The site on this single-stranded DNA-binding protein poses a mixed chemical problem. An exposed strand edge offers backbone hydrogen bonds, an adjoining hydrophobic surface needs covering, and glutamates lie along its borders. A binder must bury the nonpolar groups while leaving the charges with water or a suitable partner.

Target sequence: MGIQVEFNPDLALRDISEFKKGNRKVEECIPENLEAGKAYPFFKKDQRNYWLFGEIPLLQTKGNGVLSRPRASIVMLEATHFLVDGEVYTRGKYKVVEVFRDNKIYFEGLDRVGSKNF

Starting design, a 68-residue minibinder: GIRISFRKINPNVFDIRAYDAETGKVYSSREFRFDEDDSTPESRERNQEVLYEAIRFVLELIRELSRQ

In silico complex, binder last:
């Protein structure tokens, strides 16, 4: 076992089509028209500990160990943990630094601190 | 397509590589080493810097490879 990393090294969100199909909230998805310099809300299940104010990748994911596609680099501006009926959730805001052009790159993932399984 | 993968080599060492999934050609690879002793503020800070270096390396890989 290597050094335990205490925060998530990326933000993984779903494609906007999952919101359009009614399967996900809009904040669980990547907005259609990401723009560098703009901030967006996000919402995730479980306790997620993000590097605040550090630049990390924004990944488009399908979940369950399926390869992710990098969409942008971002800076996490705020993240809040809260409980609803005994379940932990994370919400916050990120600011887009750079939108990536090419989508032929796939990410197999990084080990995450504590609880995240691929 | 191009894949970026993370492989644990041993408890405190991993590498990050970018490779062509069809041919197996490795475009870039870098090893990252953490200090196994994290009992002091100094060693914890060094380990945090290794993680930041790894994240920056990944971001630069994405940028470079996105340009084709």
């Amino acid at each position: 076992m290597g050094i335990q990393v205490e925060f998530n090294p990326d933000l993984a969100l779903r494609d906007i089509s999952e919101f359009k199909k009614g399967n996900r909230k809009v904040e669980e998805c990547i907005p259609e028209n990401l723009e560098a310099g703009k901030a967006y809300p996000f919402f995730k299940k479980d306790q997620r500990n993000y590097w605040l104010f550090g630049e990390i990748p924004l990944l488009q994911t399908k979940g369950n160990g399926v390869l992710s596609r990098p969409r942008a680099s971002i800076v996490m501006l705020e993240a809040t943990h809260f409980l609803v009926d005994g379940e932990v959730y994370t919400r916050g805001k990120y600011k887009v630094v750079e939108v990536f052009r090419d989508n032929k790159i796939y990410f197999e993932g990084l080990d995450r601190v504590g609880s995240k399984n691929f | 397509g191009i894949r970026i993968s993370f492989r644990k080599i041993n408890p405190n060492v991993f590498d990050i590589r970018a490779y062509d999934a069809e041919t197996g050609k490795v475009y870039s690879s870098r090893e990252f080493r953490f200090d196994e002793d994290d009992s002091t503020p100094e060693s914890r800070e060094r380990n945090q810097e290794v993680l930041y270096e790894a994240i920056r390396f990944v971001l630069e890989l994405i940028r470079e490879l996105s340009r084709q």

The binder's first strand pairs with the target backbone at K104, Y106 and E108, while its helix lies across target F7, W51, I56 and F100. Each round makes substitutions in the baseline, the best design so far. All structures and binding effects described here are computed, not measured.

## Round 1: Y52Q and S66R

In the binder's helix, Y52 packs against target F7 and W51, while S66 only grazes target F100 and I105. With Y52Q and S66R, predicted binding is essentially unchanged, and the starting design remains the baseline. Q52 keeps W51 but loses F7, and R66 forms a salt bridge with target E98. The loss and gain may cancel, or neither may matter much.

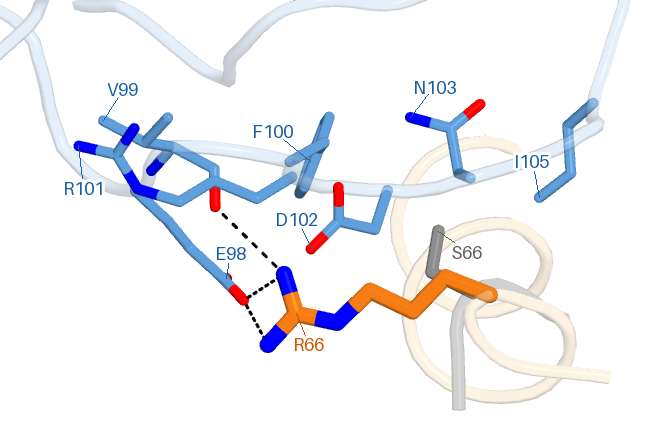
S66R near target E98, F100 and I105, with the old side chain in gray, the new one in orange and target residues in blue. Only one of the repeated predictions is pictured each time, with dashes for its possible hydrogen bonds; the text follows the consensus of the predictions, so the two can differ.

## Round 2: F6M and D35N

F6M replaces a first-strand ring resting on target F107 and L110, and D35N neutralizes a loop residue that brushes target I3. Predicted affinity stays about level, so neither is kept. M6 trades F107 for target V113 while retaining L110, suggesting that a flexible hydrophobic chain can substitute for the ring. N35 remains peripheral.

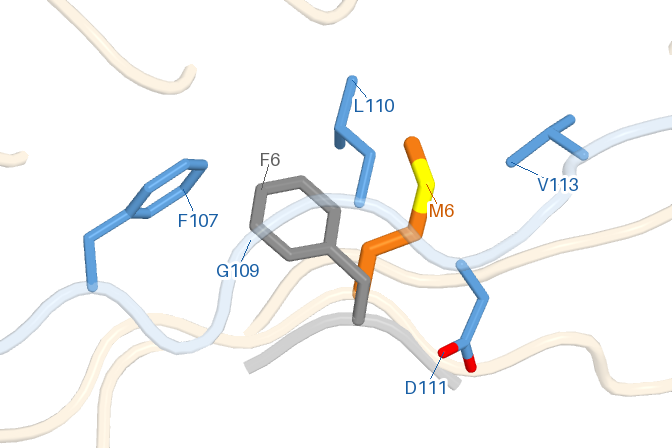
F6M beside target F107, L110 and V113.

## Round 3: R3L and Y19Q

Binder R3 packs on target L67 and E108 and forms a salt bridge with the latter, which also accepts a hydrogen bond from Y19 on the second strand. R3L with Y19Q comes out about even in the prediction, and the baseline stands. Both polar links disappear, but L3 packs on target L67 and Y106, and binder F6 gains a backbone hydrogen bond to E108. These may compensate, particularly as exposed polar pairs compete with water.

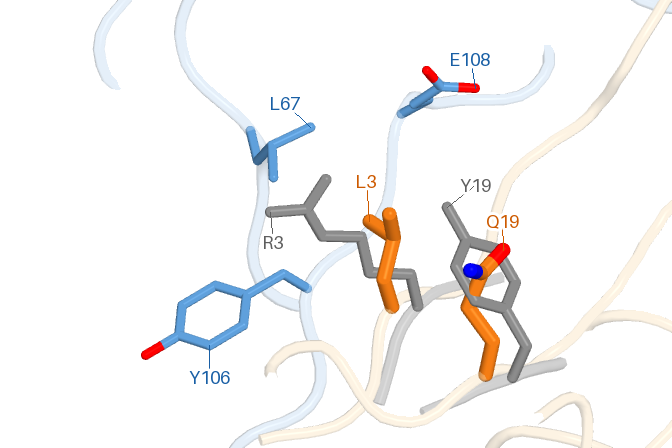
R3L and Y19Q with target L67, Y106 and E108.

## Round 4: R3K and Y52F

R3K shortens the binder's partner for target L67 and E108, while Y52F removes the hydroxyl from the ring on target F7 and W51. No clear change in affinity is predicted, and both are set aside. K3 touches E108 without a salt bridge, and F52 keeps both aromatic neighbours. Neither the bridge nor the hydroxyl appears essential.

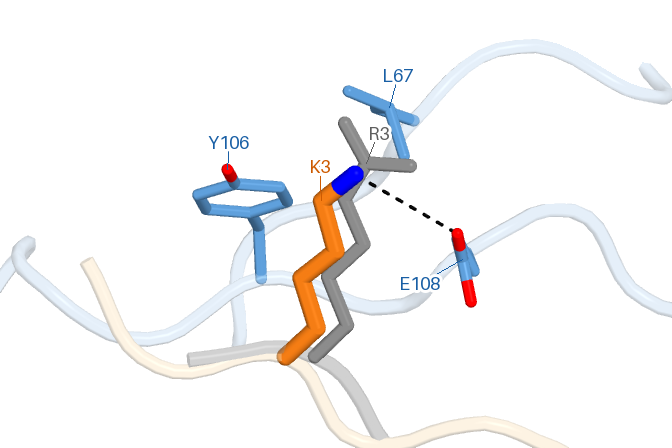
R3K near target L67, Y106 and E108.

## Round 5: S5R and P11L

S5, on the binder's first strand, lies against target E108, and loop residue P11 scarcely reaches target I3. After S5R and P11L, predicted binding is much the same, leaving the baseline in place. R5 packs on E108 without forming a salt bridge, and L11 only skims the target's N-terminus. Placing opposite charges nearby does not ensure that they pair.

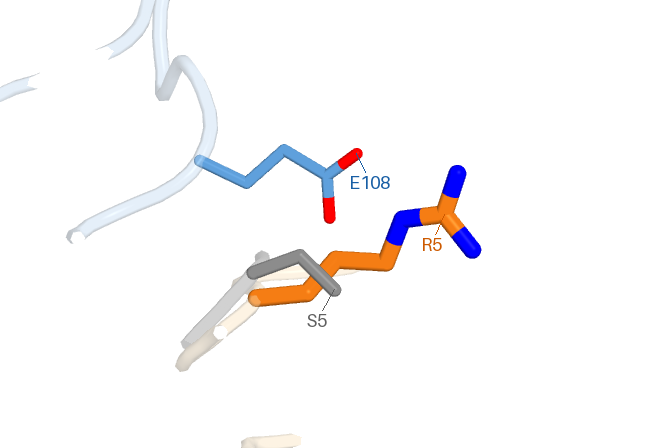
S5R next to target E108.

## Round 6: L59H and S66D

L59H alters a helix residue packed on target E55, I56 and P57, and S66D adds a charge where serine grazes target F100 and I105. This variant is expected to be a weaker binder and is dropped. H59 hydrogen-bonds to the backbone of target I56, and D66 forms a salt bridge with target R101 but sits near target D102. Binder I55 also loses target W51. Charge repulsion or the cost of burying polar histidine could outweigh the new bonds.

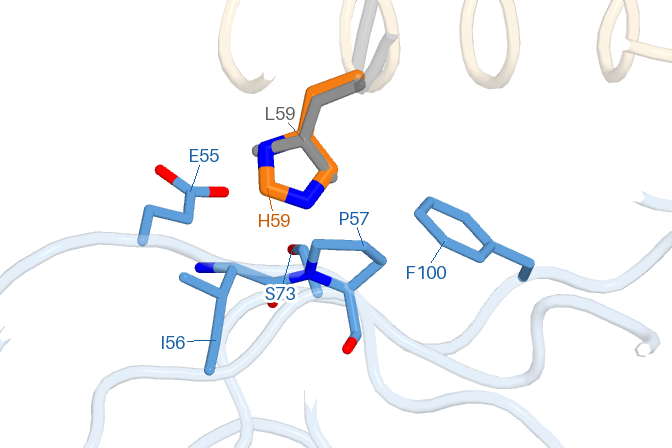
L59H among target E55, I56, P57 and S73.

## Round 7: K8P and F14L

K8P and F14L change residues on the binder's first and second strands, neither of which has a lasting contact with the target. Predicted affinity is higher, and the pair enters the baseline. P8 packs on target R112, L14 reaches target V113, and binder F6 gains a backbone hydrogen bond with target E108, although the helix loses some aromatic contacts. Proline may steady the strand while leucine fits better beside it, but their contributions cannot be separated.

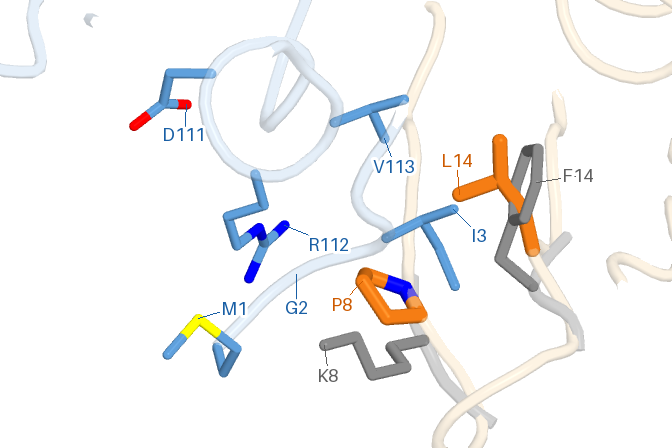
K8P and F14L near target I3, R112 and V113.

## Round 8: F6D and S66W

In the new baseline, binder F6 covers target F107, G109 and L110, and S66 hydrogen-bonds to target N103. F6D with S66W comes out behind in the prediction and is discarded. W66 spreads across target E98 to R101, but D6 keeps only L110 and loses the backbone bond to target E108. A carboxylate on this hydrophobic patch is a likely liability, though the tryptophan may also contribute.

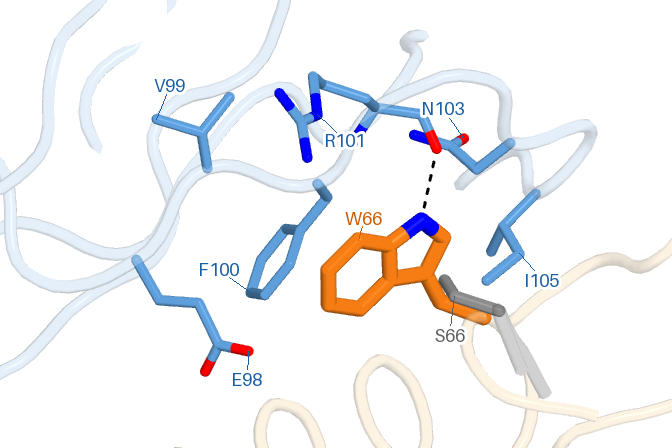
S66W alongside target E98 to R101, N103 and I105.

## Round 9: I62F and L65E

I62F enlarges a helix residue seated on target P70, F100 and F107, while L65E puts an acid in place of the leucine on target I105. Predicted affinity is far lower, so the baseline holds. F62 touches more of the target and E65 still meets I105, yet binder I2 loses I105 and binder F6 loses its backbone bond to target E108. Crowding by the ring, a charge against a nonpolar surface, or both may disturb the neighbouring strand.

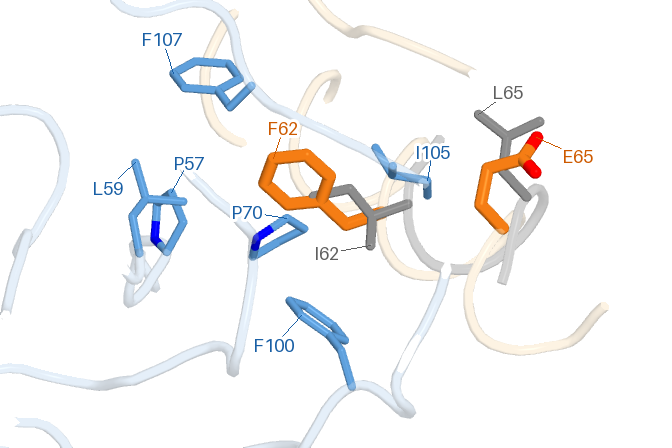
I62F and L65E against target P70, F100, I105 and F107.

## Round 10: F34I and I62L

Binder loop residue F34 rests on target I3, and I62 on target P70, F100 and F107. F34I and I62L leave predicted binding about where it was and are not carried forward. I34 retains I3, while L62 keeps isoleucine's partners and adds target I105. Preserving size and hydrophobicity at position 62 seems to be tolerated.

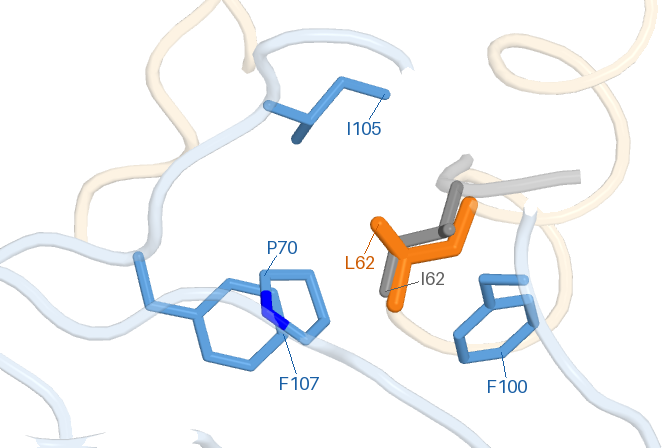
I62L with target P70, F100, I105 and F107.

## Round 11: Y52K and V58T

Both Y52K and V58T lie in the binder's helix, where Y52 now touches target W51 and V58 packs on target F107. Together they are expected to enhance affinity, and they join the baseline. K52 lies against target F7 and W51, and T58 retains F107. Elsewhere, binder F34 gains target V5 and binder R44 forms a salt bridge with target E6. Lysine's long chain and positive charge can suit aromatic rings, but threonine or a shift in the helix could also be responsible.

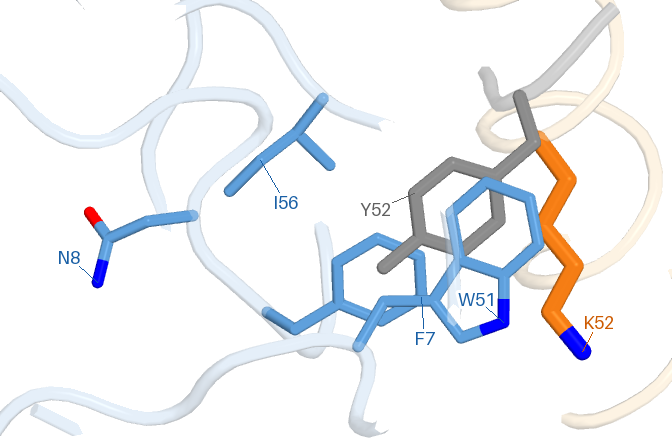
Y52K beside target F7 and W51.

## Round 12: P8V and V13L

Binder P8 now packs on target G2 and I3, which second-strand V13 approaches only lightly at I3. With P8V and V13L, predicted binding is reduced, and neither is adopted. V8 keeps only I3, and L13 remains marginal. Binder L14 loses target V113, and the backbone bond from binder F6 to target E108 disappears. This fits a role for proline in shaping the strand, without proving it.

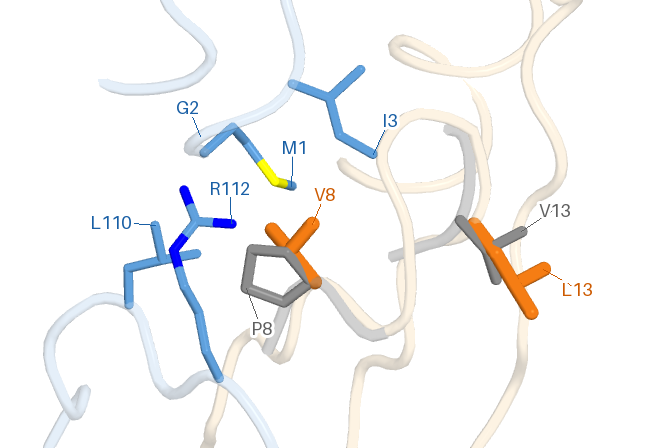
P8V and V13L near target G2, I3 and R112.

## Round 13: F6L and F34T

F6L and F34T remove binder rings that cover target F107, G109 and L110, and target I3 and V5, respectively. The prediction puts this variant behind the baseline, which is retained. L6 loses G109, T34 loses V5, and binder P8 and L14 also shed contacts. Since methionine and isoleucine were tolerated at these positions earlier, the likely issue is reduced hydrophobic coverage rather than aromaticity itself.

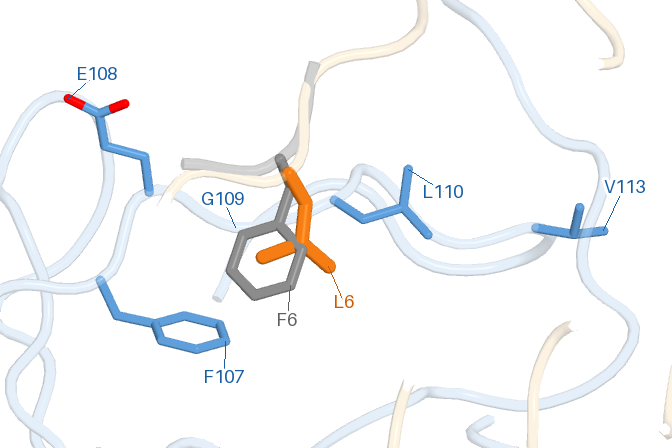
F6L beside target F107, G109 and L110.

## Round 14: P11V and Q48Y

Binder P11 brushes target I3, while helix residue Q48 hydrogen-bonds to target E6 and packs on target F7. P11V with Q48Y is expected to reduce affinity and is not kept. Y48 retains F7 but loses the hydrogen bond, V11 stays peripheral, and binder P8 and L14 lose I3. Either the missing bond or an altered loop could be the cause.

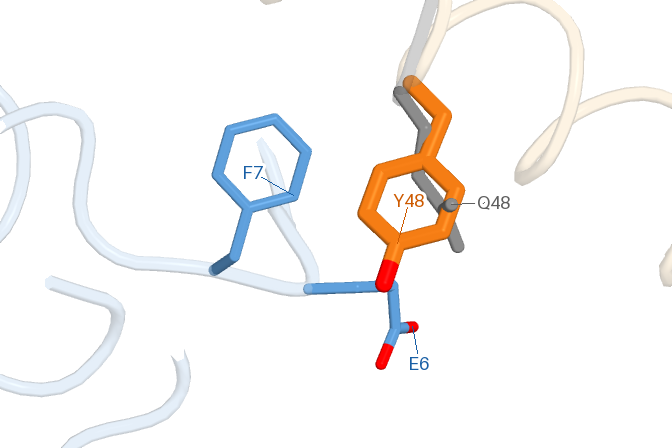
Q48Y next to target E6 and F7.

## Round 15: L14F and D38Y

L14F restores the original ring where binder L14 packs on target I3 and V113, and D38Y changes a loop residue with no persistent target contact. Predicted affinity is lower, so the baseline stays. F14 abandons both partners for target F118, and Y38 only grazes the target's N-terminal stretch. Together with round 7, this suggests that leucine fits better, although both comparisons include a second substitution.

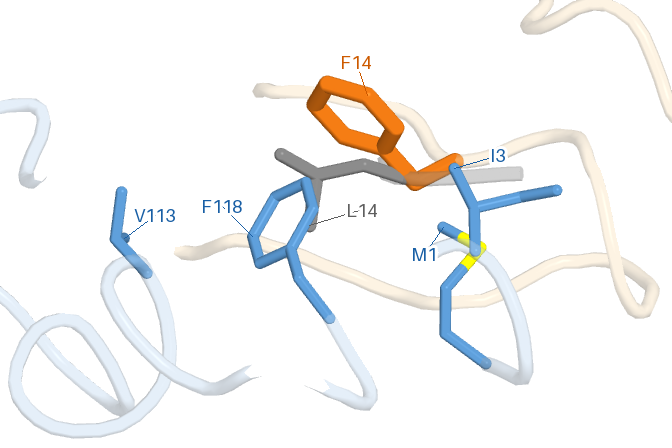
L14F with target I3, V113 and F118.

## Round 16: I2L and N12H

I2, on the binder's first strand, makes backbone hydrogen bonds with target K104 and Y106, and loop residue N12 lightly touches target I3. With I2L and N12H, predicted binding is improved, and both are kept. L2 packs on target I105 and retains the Y106 bond, though not the K104 bond, while H12 remains marginal. Binder R44 and Q48 lose their polar links to target E6. Leucine's packing may help, but the contacts do not clearly explain the gain.

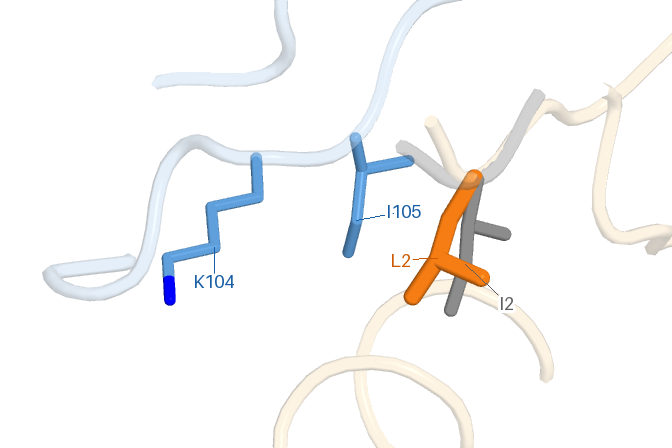
I2L beside target K104 and I105.

## The resulting design

The best design overall carries I2L, K8P, N12H, F14L, Y52K and V58T. It is expected to be a much stronger binder than the start, and its interface is predicted with confidence.

Final sequence: GLRISFRPINPHVLDIRAYDAETGKVYSSREFRFDEDDSTPESRERNQEVLKEAIRFTLELIRELSRQ

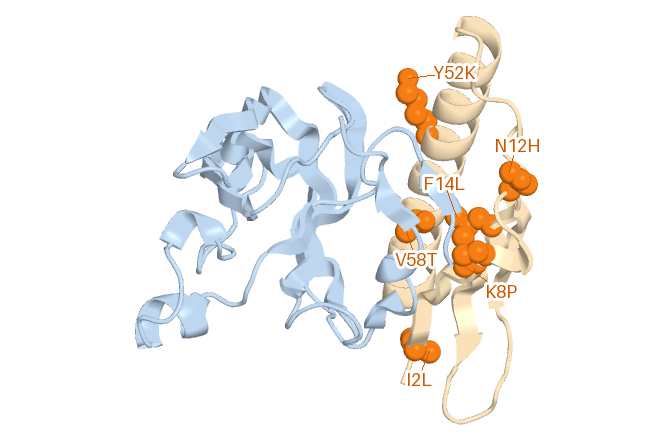
The final complex, with the target in pale blue, the binder in pale orange and side chains that differ from the start as orange spheres.

## What this target wants

The predictions favor a binder strand whose positions 2, 4 and 6 pair with the backbone of target Y106 and E108 and lay hydrophobic side chains over target I105, F107 and L110. Phenylalanine or methionine suits binder position 6. Proline at 8, leucine at 14 and a sizeable hydrophobic residue at 34 cover the region around target I3 and V113.

Along the binder's helix, the favored designs keep aliphatic residues at 51, 55, 59, 62 and 65, with R63 pairing with target E55 and E98. Lysine at 52, against target F7 and W51, is favored in combination with threonine at 58. Side-chain polar links to target E108 and E6 appear more negotiable.

Because substitutions came in pairs, the cautions are inferences: avoid acids at binder positions 6 and 65, histidine at 59, threonine at 34, and phenylalanine at 14 or 62. The predictions favor well-fitted hydrophobic packing and intact strand pairing over simply adding bulk or salt bridges.